Fitting an antibody to a helix-turn-helix regulator

How can a binder bury greasy side chains without stranding the polar groups beside them? This site, on a helix-turn-helix transcriptional regulator from Bacilli, mixes tyrosine, methionine and phenylalanine with lysine, glutamine and exposed backbone. Any polar group that loses its water needs another partner.

Target sequence: MNKIAGYRKMLGKSQKQIATNFNISEQAYRNKEKGRTEFKKGEMQIFKNLLVNQGFTNITIDDIFFDHQPTQTDSLEKEVN

Starting antibody Fv: VH: QVQLQESGPGLVAPSQSLSITCTVSGFSLTEFAVNWVRQPPGKGLEWLGMILFDGFTAYNSALKSRLSISKDNSKSQVFLKMNSLHTDDTARYYCARSMQLYFDYWGQGTTLTVSS VL: DIVLTQSPASLSASVGETVTITCRASGNINNKLAWYQQKQGKSPQLLVYYASKLADGVPSRFSGSGSGTQYSLKINSLQPDDFGSYYCQHYKKPPFTFGGGTKLEIK

All structures and binding effects here are computed, not measured. H: and L: mark the binder's heavy and light chains, and unprefixed residues belong to the target. Numbering runs sequentially along each chain. Each variant is built from and compared with the running best, initially the starting design.

At the outset, CDR-H2 lies against helical Lys3, Gly6, Tyr7 and Met10 and reaches loop residues Phe56 and Ile59. CDR-H3 touches Lys9, Met10, Gly12 and Gln54, while the light chain meets Gln54 and Gly55.

Does L:Tyr91→Asn make the association less stable? Yes, predicted stability falls. Both versions of this CDR-L3 residue hydrogen-bond to Gln54 through the backbone, so the contacts do not explain the loss. Perhaps an aromatic ring helps support the loop.

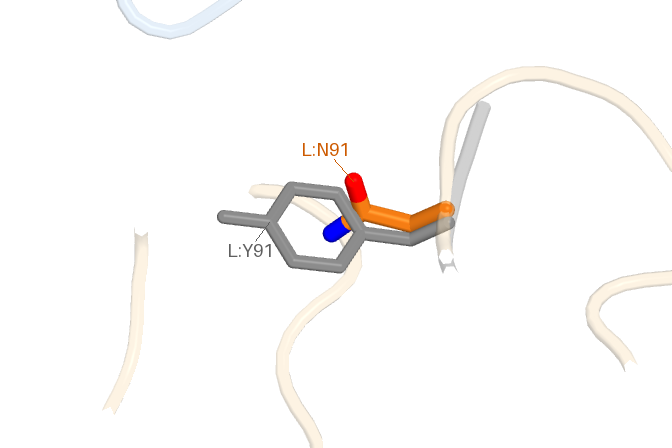
L:Tyr91→Asn, with the old side chain gray and the new orange; target residues, blue in these close-ups, are too distant to appear. Throughout, dashed lines are the polar contacts of just the one model drawn; some don't hold up in repeat predictions, and the text doesn't count them.

Up, down, or flat: how does L:Asn30→Glu affect binding? Up, by prediction. Neither side chain at this CDR-L1 position keeps a steady hold on the target. The added negative charge might act at a distance, but the cause is unclear. L:Glu30 joins the running best.

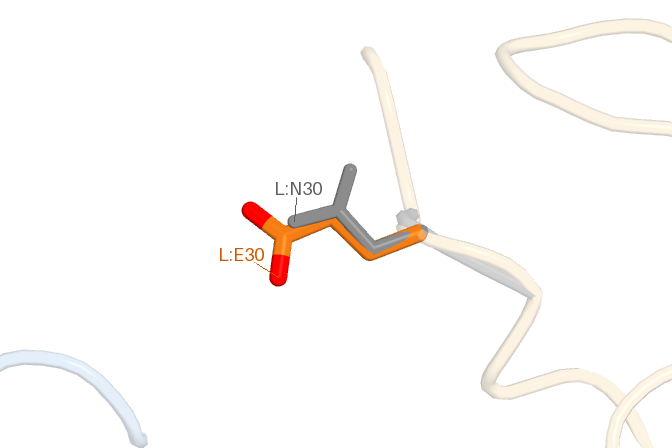
L:Asn30→Glu, with the old binder laid onto the new pose and no target residue near enough to draw.

Would H:Asp54→Phe damage the interface? Yes, predicted binding suffers. The CDR-H2 aspartate rests against Lys3 and Tyr7 and hydrogen-bonds to the tyrosine. Phenylalanine touches Met1 and Lys3 but cannot make that bond, and neighboring H:Phe53 trades Lys3 for Met10. The lost polar partnership probably outweighs the added greasy surface.

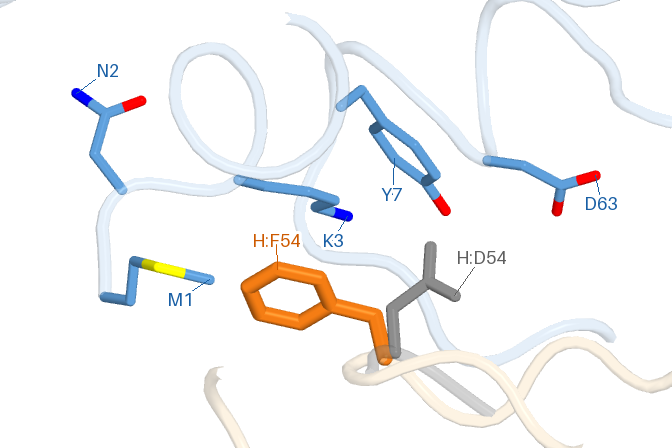
H:Asp54→Phe with target Met1, Lys3, Tyr7 and Asp63.

Do H:Phe56→Leu and H:Met99→Ala together make the association less stable? No, it is predicted to become more stable. In CDR-H2, leucine keeps the ring's contacts with Ile59 and Asp63 and adds Lys78 and Val80 in the target's C-terminal tail. In CDR-H3, alanine gives up methionine's contact with Lys9 and only grazes Met10. The pose shifts, bringing H:Ala58 and the H:Tyr59 backbone to Asn81. Engaging the tail may explain the gain, though this comparison cannot divide the credit. Both mutations carry forward.

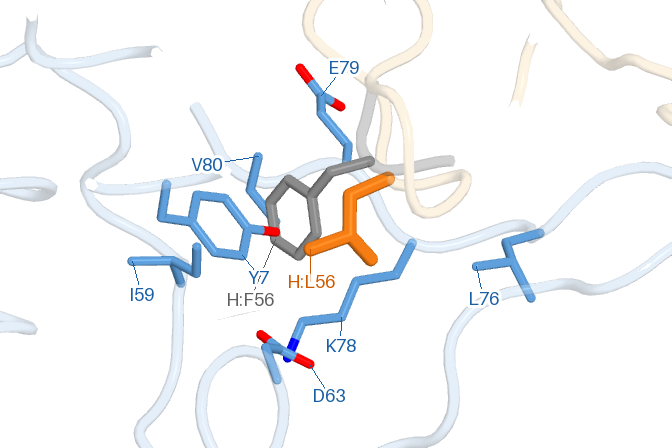
H:Phe56→Leu with target Ile59, Asp63, Lys78 and Val80.

Does binding go up, down, or stay flat with H:Phe53→Ser and H:Thr57→Asn? Sharply down, in the prediction, with no reliable placement of the binder. Previously the ring covered Lys3, Gly6 and Tyr7, while H:Thr57 paired backbones with Lys78 and Val80 and also hydrogen-bonded to the Lys78 backbone through its side chain. Either change could be responsible.

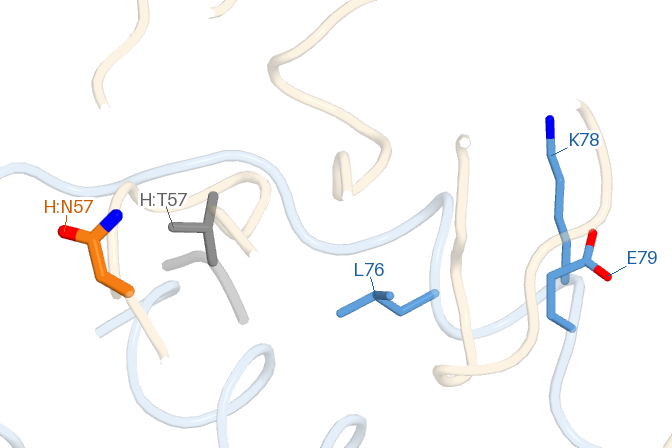
H:Thr57→Asn with target Leu76, Lys78 and Glu79.

Would H:Leu56→Phe harm the interface? Yes, binding is expected to suffer. The restored ring touches target Phe56 and Ile59 but leaves Asp63, Lys78 and Val80. The pose moves and H:Thr57 loses its hydrogen bonds to the tail. This isolates a preference for leucine, which probably fits beside the tail better than a rigid ring.

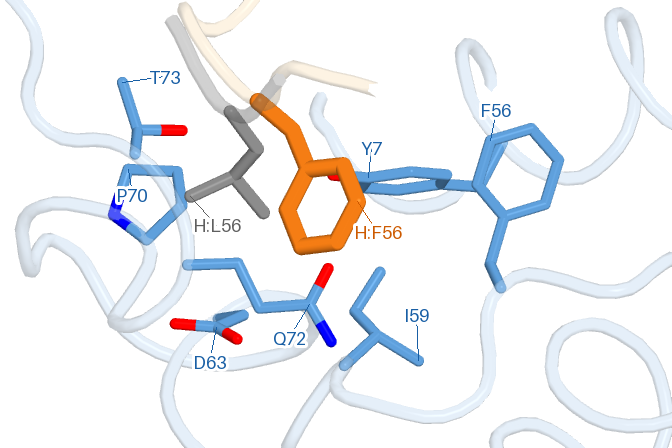
H:Leu56→Phe with target Tyr7, Phe56, Ile59 and Asp63.

Does H:Thr57→Asp destabilize the association? Yes, predicted stability drops steeply. Threonine's bonds to Lys78 and Val80 vanish, and aspartate finds no lasting partner. As the pose shifts, H:Leu56 leaves Asp63 and Val80, and H:Ala58 leaves Asn81. A likely reason is that threonine favors an extended backbone and can donate a hydrogen bond to a carbonyl, which a carboxylate cannot.

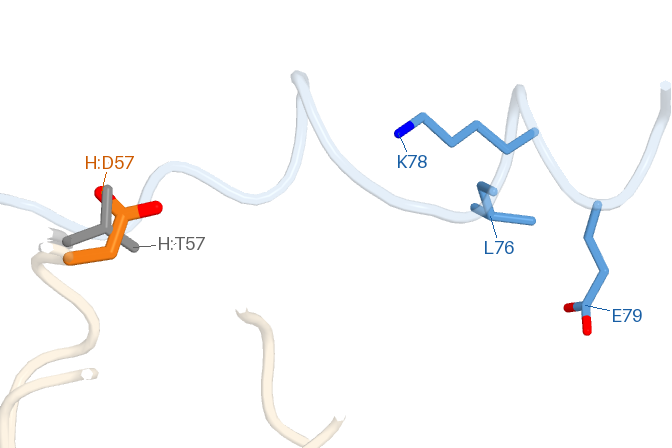
H:Thr57→Asp with target Leu76, Lys78 and Glu79.

Up, down, or flat for H:Leu52→Val with H:Gly55→Ala? Far down, as modelled. Valine still reaches Met10, while alanine loses glycine's faint touch on Leu76. H:Asp54 gains a salt bridge to Lys3 but loses its Tyr7 hydrogen bond; H:Phe53 leaves Lys3 and H:Glu31 leaves Met1. Either valine's branching or the loss of glycine's flexibility could distort CDR-H2.

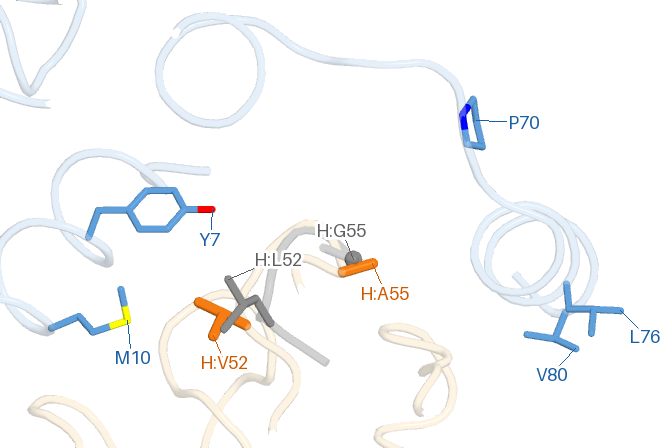
H:Leu52→Val and H:Gly55→Ala with target Tyr7, Met10 and Leu76.

Would H:Phe53→Met damage the interface? Yes, predicted binding suffers badly. Of the ring's partners Lys3, Gly6 and Tyr7, methionine keeps only Gly6. The binder shifts, gaining contacts with target Phe56 but losing others at Lys3, Met10 and Val80. Glycine leaves an open patch on the helix, which a flat ring plausibly covers better than a flexible chain.

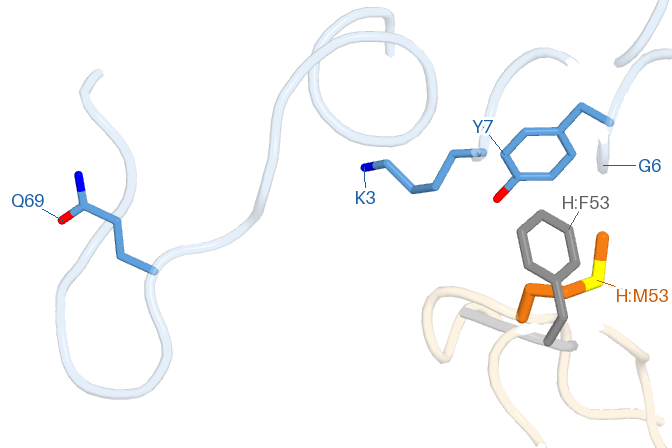
H:Phe53→Met with target Lys3, Gly6 and Tyr7.

Does H:Phe53→Asn make the association less stable? Yes, much less by prediction, and the binder's position becomes uncertain. No new contacts can be trusted, but a small polar amide seems a poor substitute for the ring over Gly6 and Tyr7.

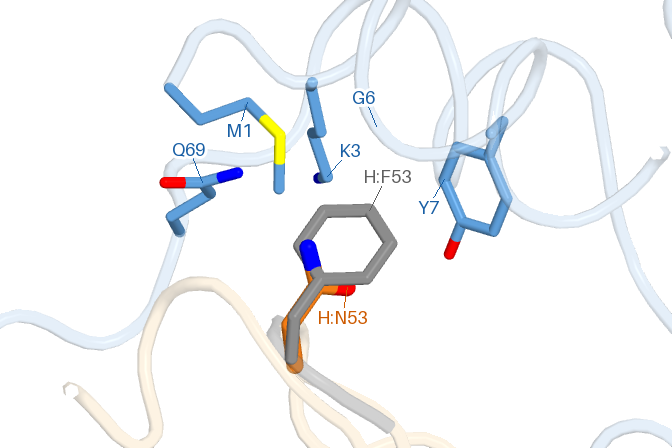
H:Phe53→Asn laid onto the earlier design's pose, with target Lys3, Gly6 and Tyr7.

How does binding respond to H:Leu56→Phe with H:Leu101→Ile: up, down, or flat? Steeply down, the prediction says. Isoleucine keeps leucine's CDR-H3 contacts with Met10 and Gln54. The ring lies against target Phe56, Asn58 and Ile59, the pose shifts, and H:Thr57 again releases the tail. The drop exceeds that for the ring alone, suggesting that isoleucine adds a cost the contacts do not reveal.

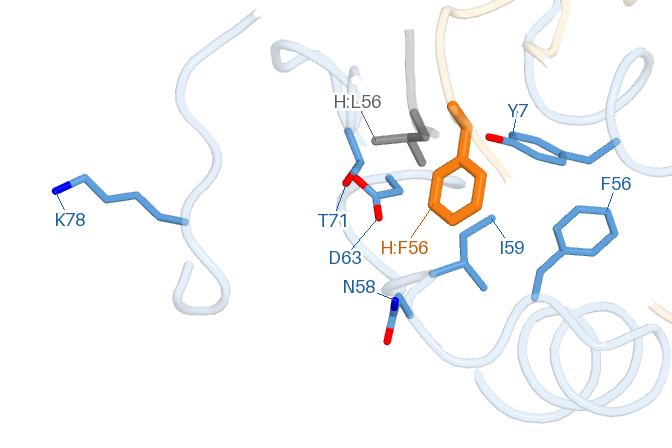
H:Leu56→Phe with target Phe56, Asn58, Ile59 and Lys78.

Would H:Phe53→Gln with H:Asp54→Tyr hurt the interface? Yes, severely, according to a prediction that yields no dependable binding arrangement. The pair removes both the ring over Gly6 and the carboxylate bonded to Tyr7. Their separate costs are unknown, but an aromatic next door apparently cannot stand in for H:Phe53.

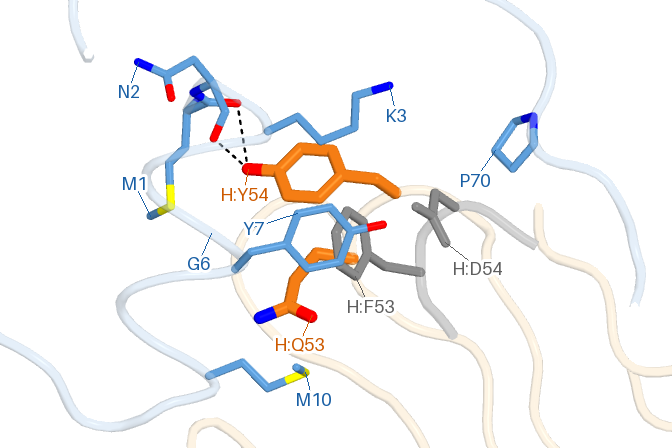
H:Phe53→Gln and H:Asp54→Tyr with target Lys3, Gly6 and Tyr7.

Do L:Tyr91→Phe and L:Pro94→Leu make the association less stable? No, predicted stability rises. Phenylalanine keeps the backbone bond to Gln54. Leucine retains proline's contacts with Gly55 and Asn81, reaches target Phe56, and pairs its backbone with that of Gln54, plausibly using the amide hydrogen that proline lacks. H:Met50 and H:Leu52 also meet target Phe56, and H:Asp54 forms a salt bridge with Lys3, although L:Lys32 loses its bond to Gln54. Neither mutation is tested alone, and both enter the running best.

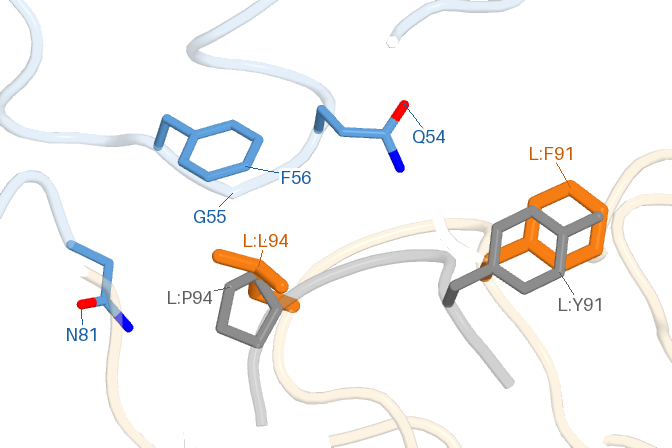
L:Tyr91→Phe and L:Pro94→Leu with target Gln54, Gly55, Phe56 and Asn81.

Up, down, or flat with H:Thr30→Arg and H:Tyr59→Ala? Essentially flat, by prediction. In CDR-H1, arginine exchanges threonine's slight brush with Met1 for a salt bridge to Asp74. Alanine loses tyrosine's contact with Glu79 but keeps the backbone bond to Asn81. The effects may cancel or both be small, and neither mutation is kept.

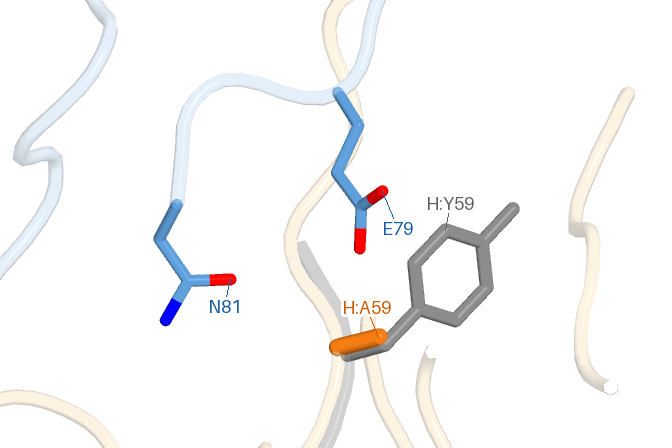
H:Tyr59→Ala with target Glu79 and Asn81.

Would H:Leu56→Ile with H:Tyr59→Glu damage the interface? No, predicted binding roughly holds. Isoleucine retains only Asp63 among leucine's partners, glutamate lets go of Glu79 and Asn81, and the shifted pose breaks H:Thr57's bonds to the tail. The contacts do not explain this tolerance, so losing the tail cannot wholly account for the earlier drops. The running best stands.

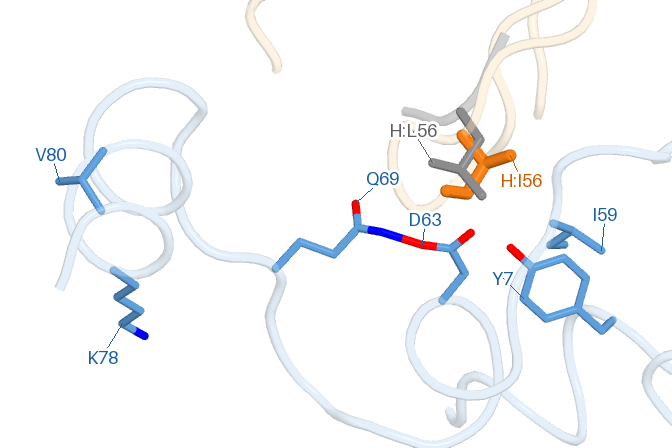
H:Leu56→Ile with target Ile59, Asp63, Lys78 and Val80.

Does L:Tyr50→Trp make the association less stable? No, computed stability is about the same. The CDR-L2 tyrosine only skims Leu11 and Gly12, and tryptophan makes no persistent contact. This position seems too peripheral for a larger ring to matter, and tyrosine stays.

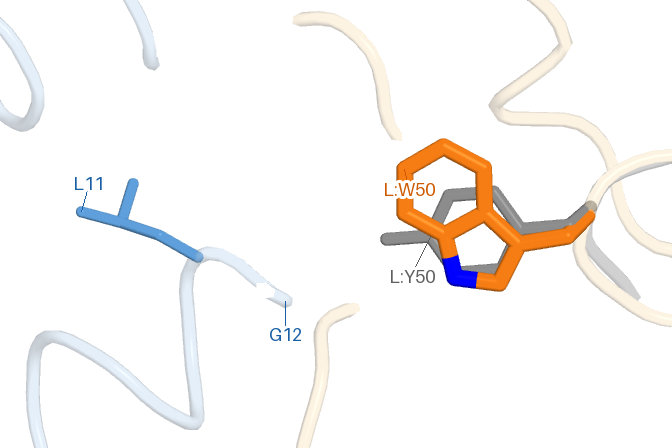
L:Tyr50→Trp with target Leu11 and Gly12.

Up, down, or flat for H:Asp54→Tyr with H:Tyr59→Phe? Down, as predicted for this pair. The new tyrosine touches Lys3 but forfeits the salt bridge and the Tyr7 hydrogen bond. Phenylalanine loses Glu79 and Asn81, H:Ala58 and H:Lys64 also release Asn81, and H:Phe53 leaves Lys3. The earlier result with phenylalanine at H:54 makes the missing aspartate a suspect, though both mutations may contribute.

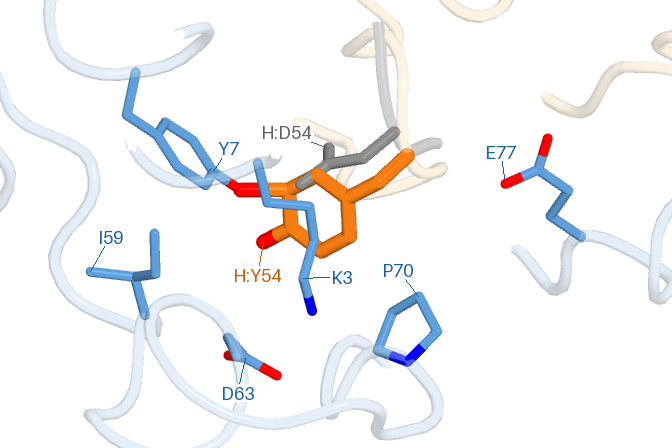
H:Asp54→Tyr with target Lys3, Tyr7 and Asp63.

The best design overall carries L:Asn30→Glu, H:Phe56→Leu, H:Met99→Ala, L:Tyr91→Phe and L:Pro94→Leu. It is predicted to bind far better than the starting antibody, with a confidently modelled interface.

Final sequence: VH: QVQLQESGPGLVAPSQSLSITCTVSGFSLTEFAVNWVRQPPGKGLEWLGMILFDGLTAYNSALKSRLSISKDNSKSQVFLKMNSLHTDDTARYYCARSAQLYFDYWGQGTTLTVSS VL: DIVLTQSPASLSASVGETVTITCRASGNIENKLAWYQQKQGKSPQLLVYYASKLADGVPSRFSGSGSGTQYSLKINSLQPDDFGSYYCQHFKKLPFTFGGGTKLEIK

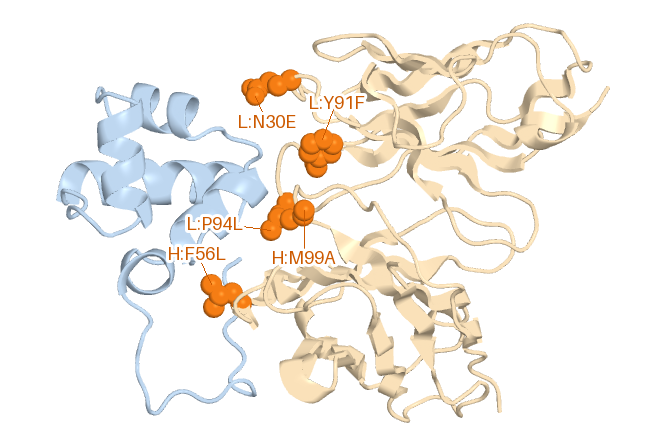
The final complex, target pale blue and binder pale orange, with side chains that differ from the start as orange spheres.

What does this target want? Along the first helix, the predictions favor a flat ring at H:53 over Gly6 and Tyr7, and aspartate at H:54 to partner Lys3 and Tyr7. They support retaining H:Leu52, H:Gly55 and H:Leu101, though these are changed only in pairs. Toward the tail, they favor an aliphatic side chain at H:56 and threonine at H:57. Around Gln54 and target Phe56, they favor an aromatic at L:91 together with leucine at L:94, which offers both a greasy side chain and a backbone donor. Glutamate at L:30 is favored without direct contact, while H:30, H:59 and L:50 appear more forgiving. The predictions argue against polar or flexible replacements at H:53, rings at H:54 or H:56, aspartate at H:57 and asparagine at L:91.